Q: The target is the iron-sulfur cluster insertion protein ErpA from Halorhodospira halophila: MSDIAEPETHAPADDQLLIFTDAAADKVRELLDGEEGGDVKLRVFITGGGCSGFQYGFTFDETVEEGDTIIEKRGVKIVVDPVSGIYLQGAEVDFSSGLEGEQFIIRNPNATTTCGCGSSFAI

The starting minibinder is: QYATPWELIAAYRYKDEDGDTNYVFLYMRFVRLNEKTYAYNFQTEYYREKNGKLRLTMLILFEYIRQ

Computed backbone of the complex, before any changes:
């Protein structure tokens, strides 16, 4: 079988879009462990926010749409839609088990406070 | 810098289209980042109950930073 050259796009490597730590990937795999019926993935998306920060969503999804990015880490497939991907470039998802319990942590270099809107959500 | 424990501030229950009961839990905590900066963190967990078991179906995270 011969290679097929990928038509390239100028897109950077997908592993730079959204970074999951080993701890985060392991926790997601744990959560997915009872999902039957096929190829269930974690969908990560931006659902709100702006100047002061973003509202991040995580849900389980069997579908992949045209333009989505698929990232795979430690046996977990992660899907990001192209719009959310713009805001998640270089973001890191970690998972912490600590004094106050278990939690996901997002470190997103794209979150800024440069917008001048004065609403109760955007600061 | 310190953070308060997570506090449950709202809980909701509803039936979905398949007749399964769903729960939504909203948690908040206060975080003092430094002398001038603080944040409220919000975490919303969505669960579906099926056959007596709760399974996480969605998680929403939000941080609201102030000075």
């Amino acid at each position: 079988m011969s290679d097929i050259a990928e038509p390239e796009t100028h897109a950077p490597a997908d592993d730079q879009l959204l970074i999951f730590t080993d701890a985060a990937a392991d926790k997601v795999r744990e959560l997915l462990d009872g999902e039957e019926g096929g190829d269930v993935k974690l969908r990560v998306f931006i659902t709100g926010g702006g100047c002061s920060g973003f509202q991040y969503g995580f849900t389980f999804d069997e579908t992949v749409e045209e333009g989505d990015t698929i990232i795979e880490k430690r046996g977990v497939k992660i899907v990001v839609d192209p719009v959310s991907g713009i805001y998640l470039q270089g973001a890191e998802v970690d998972f912490s088990s600590g004094l106050e319990g278990e939690q996901f942590i997002i470190r997103n270099p794209n979150a800024t406070t440069t917008c001048g809107c004065g609403s109760s959500f955007a600061i | 810098q310190y953070a308060t424990p997570w506090e449950l501030i709202a809980a909701y229950r509803y039936k979905d289209e398949d007749g399964d009961t769903n729960y939504v839990f909203l948690y908040m905590r206060f975080v003092r980042l430094n002398e001038k900066t603080y944040a409220y963190n919000f975490q919303t967990e969505y669960y579906r109950e099926k056959n007596g078991k709760l399974r996480l179906t969605m998680l929403i995270l939000f941080e609201y930073i102030r000075q």

A: All structures and outcomes here are computed rather than measured, with each predicted complex judged at its interface.

Q: The first round mutates the binder with I65V. What happens?

A: I65, on strand 4, has no steady target contact. Predicted binding is essentially unchanged, so the starting design remains the parent. Valine rests against target C117 and G118, apparently to little benefit.

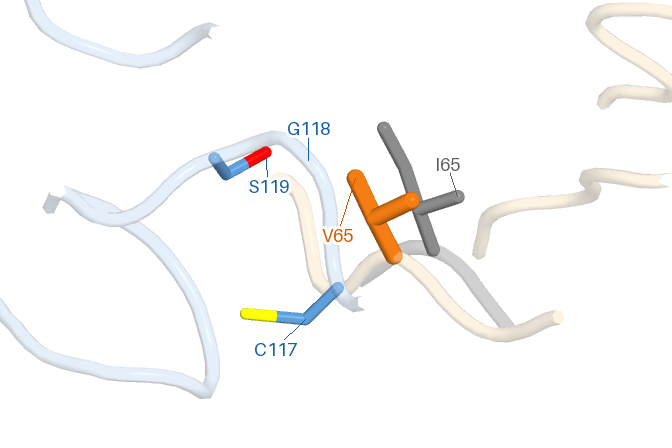
I65V near target C117, G118 and S119, with the old side chain gray, the new one orange and target residues blue. The close-ups each come from a single predicted structure, whose polar contacts are dashed; the description keeps to bonds found in a majority of the models.

Q: What about L59I?

A: L59, also on strand 4, pairs its backbone with target F58 and packs against F58 and F104. The mutation is a probable predicted loss and is dropped. Isoleucine keeps those contacts, but binder L61 loses target I106. Branching nearer the backbone may disturb the neighboring packing.

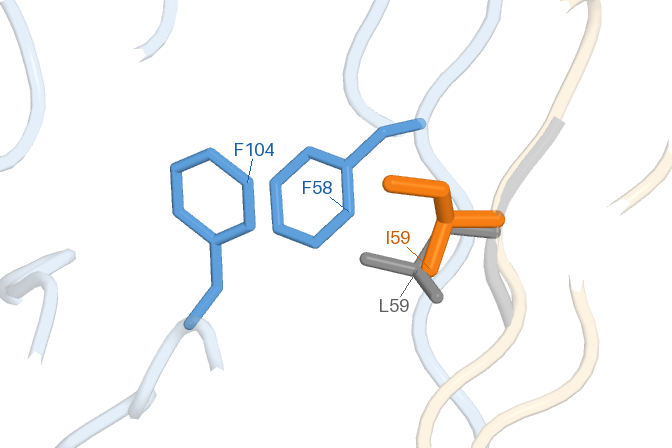
L59I beside target F58 and F104.

Q: And L61F?

A: L61 pairs its backbone with target Y56 and lies against the hydrophobic F58, F104 and I106. This is a large predicted loss, so the parent stays. No reliable pose emerges; perhaps the bigger ring is hard to accommodate in this particular design.

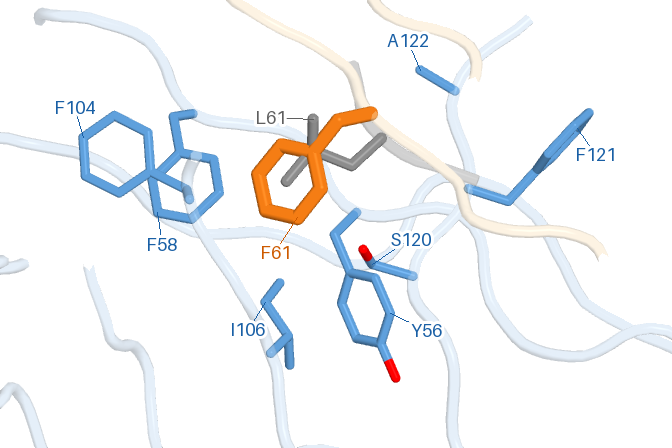
L61F with target residues including Y56, F58, F104 and I106.

Q: How does M58Q fare?

A: M58, on the same strand, leans on target T59. The mutant is predicted to bind far more weakly and is discarded. It cannot be placed confidently, so contacts offer no explanation, though a polar amide may substitute poorly for methionine's greasy chain.

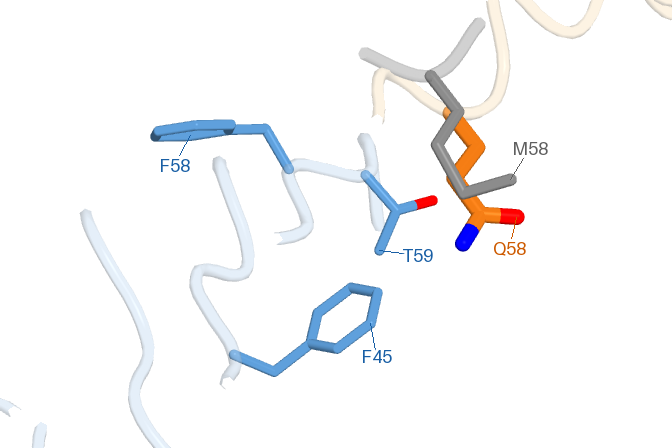
M58Q near target F45, F58 and T59.

Q: What if N41K, T44E, L61F and Y64E come together?

A: N41 and T44, on strand 3, lack steady target contacts. L61 holds target Y56, F58, F104 and I106, while binder Y64 touches target F121. The combination is a predicted gain and becomes the parent.

F61 keeps leucine's contacts and adds packing against target Y56. Binder E64 grazes target S52, while K41 and E44 find no steady partner. Since L61F alone is a large loss, the ring's fit seems to depend on its companions, and no single mutation earns the credit.

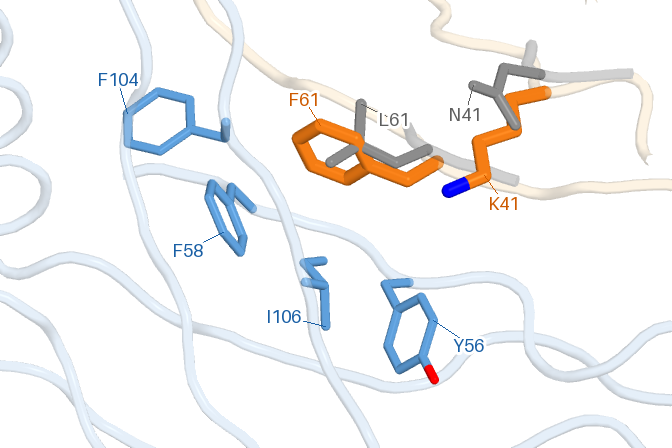
L61F and N41K, with target Y56, F58, F104 and I106.

Q: What comes of Y14F, D20N, Q43R and M58R?

A: Y14 and D20, on strands 1 and 2, have no steady target contacts. Q43, on strand 3, brushes target Q103 and F104, and M58 meets target T59. A large predicted loss leaves the parent in place. There is no trustworthy pose to interpret, although M58Q makes methionine's removal a plausible contributor.

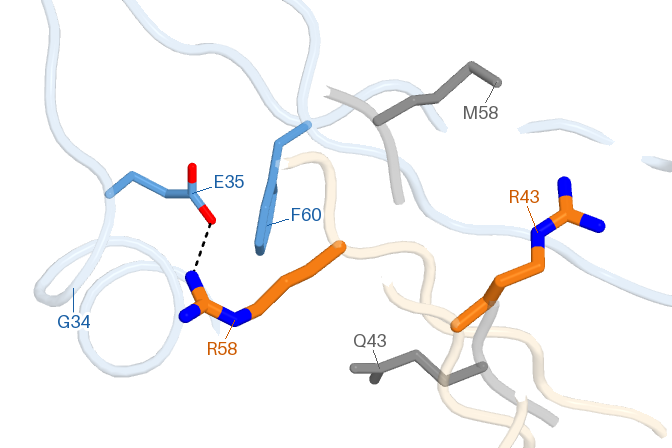
M58R and Q43R near target G34, E35 and F60, with the old binder overlaid on the new pose.

Q: And K53R?

A: K53, on strand 4, makes no lasting target contact. The mutation is probably a predicted loss and is not kept. Arginine finds no steady partner either, and the pose shifts, for reasons the contacts leave unclear.

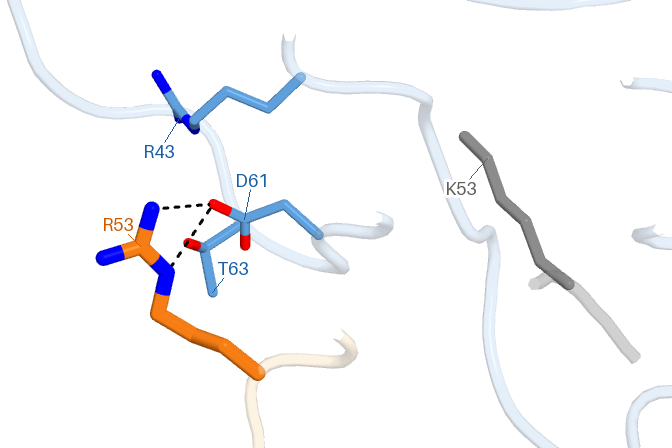
K53R near target R43, D61 and T63, with the old binder overlaid on the new pose.

Q: What do W6N, R55Y, E63S and I65S do?

A: W6, in a loop, touches target Q103. On strand 4, R55 forms a salt bridge with target E35, E63 grazes target S52, and I65's backbone hydrogen-bonds to that serine. Predicted binding is about level, so the parent stays.

S65 now hydrogen-bonds to target F121's backbone and packs against F121 and I123, while binder N6, Y55 and S63 only skim the surface. New contacts at the target's tail may offset those weakened elsewhere.

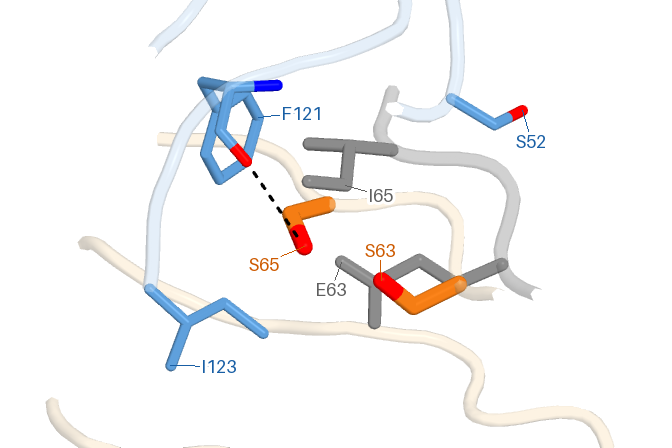
I65S and E63S, with target S52, F121 and I123.

Q: How about A10R with R29Q?

A: A10, on strand 1, has no steady target contact; R29, on strand 2, forms a salt bridge with target E100. The pair is predicted to bind slightly more tightly and is carried forward. R10 finds no steady partner, and Q29 only brushes target E100 and Q103, so the contacts do not explain the gain.

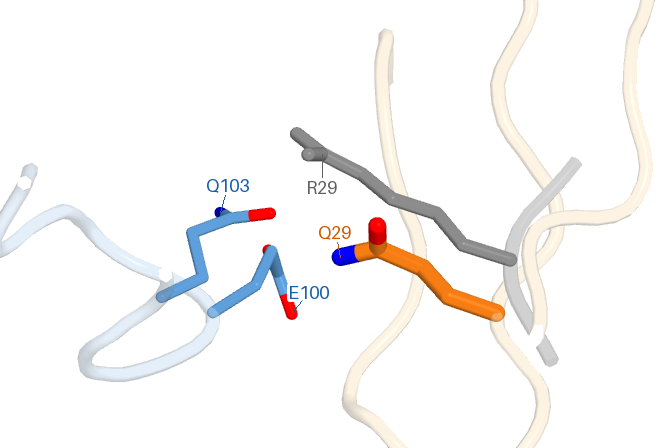
R29Q beside target E100 and Q103.

Q: What happens with F62W?

A: F62, on strand 4, rests on target Q55. Tryptophan brings a predicted gain and joins the parent. It still meets Q55, and binder I60 now reaches target T47. The broader ring may cover the glutamine better and help seat the strand.

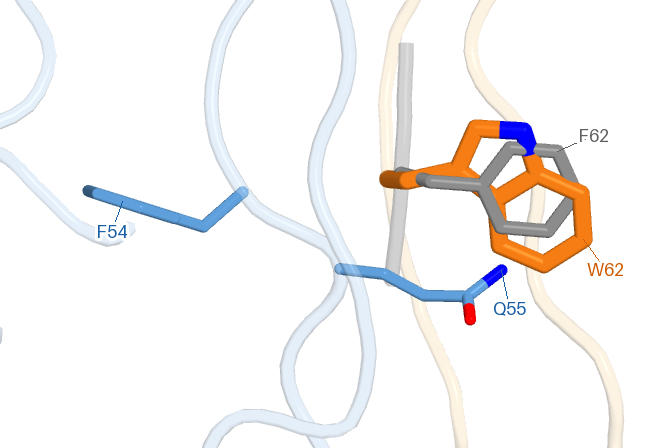
F62W beside target F54 and Q55.

Q: And a round of W6K, Q29R, K41N and W62F?

A: In this parent, W6 packs against target Q103 and K41 hydrogen-bonds to it. Q29 hydrogen-bonds to target E100's backbone, and W62 covers target Q55. The predicted loss is large, and the set is dropped. No dependable pose appears; disturbing these supports together may be too much.

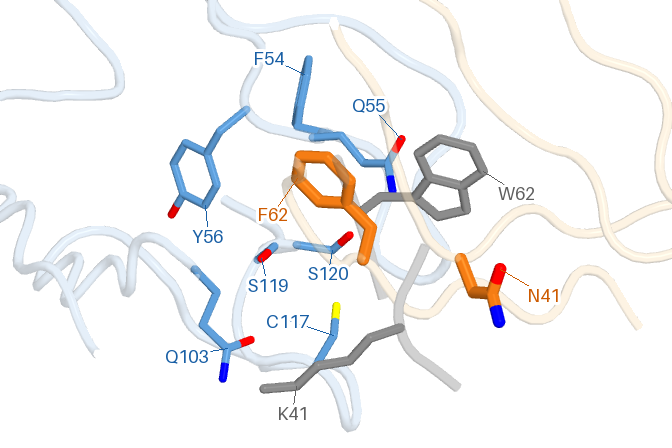
W62F and K41N, with target residues including F54, Q55, Y56 and Q103.

Q: What does Q29R do alone?

A: It replaces the glutamine bonded to target E100's backbone. The mutant is predicted to bind more weakly, so Q29 stays. Arginine regains the salt bridge with E100, but charged groups are costly to pull from water, and a shorter, neutral amide may suit this loop better.

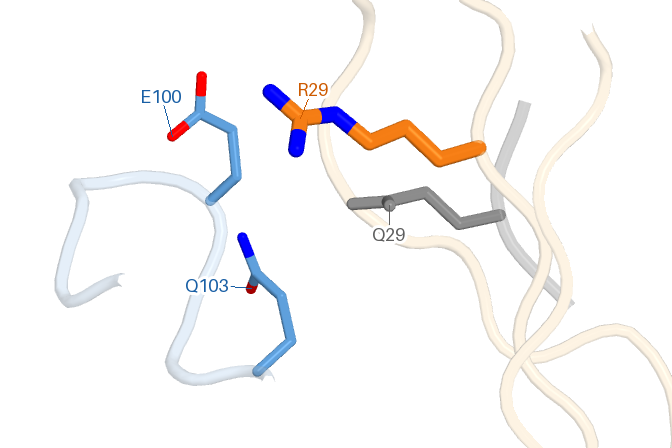
Q29R beside target E100 and Q103.

Q: What about Q29R, K41L, Q43N and W62Y?

A: Q29 bonds to target E100, K41 bonds to target Q103, Q43 grazes that same glutamine, and W62 lies on target Q55. The result is a predicted loss, and the parent holds.

R29 bridges to target E100, L41 packs against target F121 and I123, Y62 retains target Q55, and N43 has no steady partner. Strand 4 loses its contacts with target T47 and I106, which may matter more than the added packing at the tail.

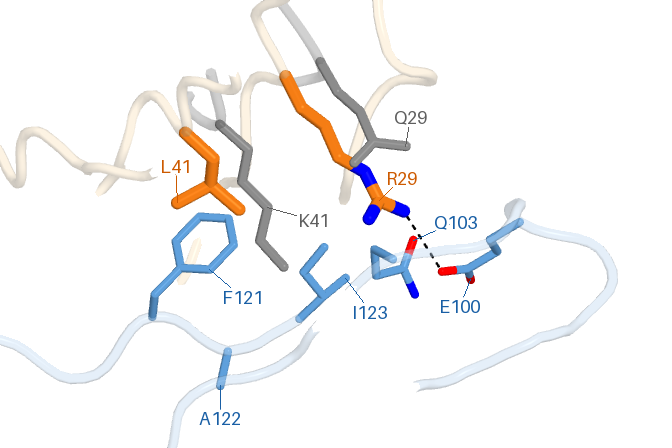
Q29R and K41L, with target E100, Q103, F121, A122 and I123.

Q: And Q29R with K41Q?

A: The old residues hydrogen-bond to target E100's backbone and to Q103, respectively. This pair is predicted to bind more weakly and is set aside. R29 now bonds to target Q103, Q41 has no steady contact, and binder L59 loses target F104. Q29R is unfavorable alone, so K41Q's share is uncertain.

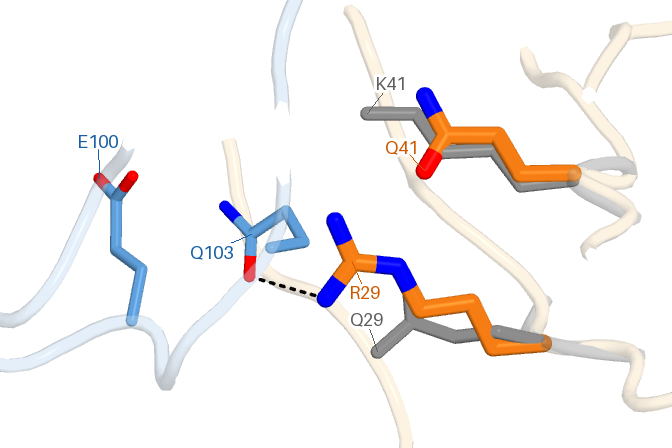
Q29R and K41Q, with target E100 and Q103.

Q: How do M58V and F61Y fare?

A: M58 touches target F45 and T59; F61 nestles among target Y56, F58, F104 and I106. They give a large predicted loss and are not kept. V58 only skims target F58 and T59. Y61 preserves the backbone pairing but loses target F58 and F104. Valine may be too short and tyrosine's hydroxyl too polar, though their effects cannot be separated.

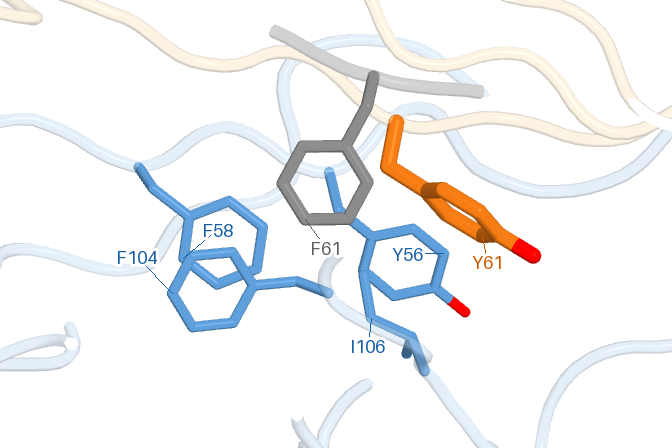
F61Y among target Y56, F58, F104 and I106.

Q: Which design is best overall?

A: The parent from the F62W round, carrying A10R, R29Q, N41K, T44E, L61F, F62W and Y64E. It is predicted to bind far more tightly than the start, with moderate confidence in the modelled interface.

Its sequence is: QYATPWELIRAYRYKDEDGDTNYVFLYMQFVRLNEKTYAYKFQEEYYREKNGKLRLTMLIFWEEIRQ

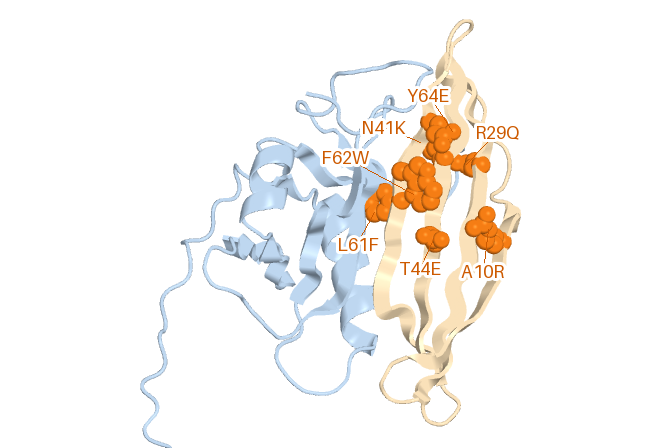
The final complex, with the target pale blue, the binder pale orange and side chains that differ from the start as orange spheres.

Q: What does this target want from a binder?

A: The predictions favor a strand that pairs with the target's own, joining binder positions 59 and 61 to target F58 and Y56 through backbone hydrogen bonds. Their side chains should be hydrophobic, covering target F58, F104 and I106: probably leucine at 59, and phenylalanine at 61 only alongside its companion mutations. Nearby, the predictions favor methionine at 58, against target F45 and T59, and tryptophan at 62, over target Q55.

Around target E100 and Q103, they prefer glutamine to arginine at binder position 29. Binder W6 and K41 add contacts there, though neither is varied alone.

They argue against replacing M58, adding a hydroxyl at 61 while shortening 58, or assuming that a salt bridge or extra contact with the target's tail must help.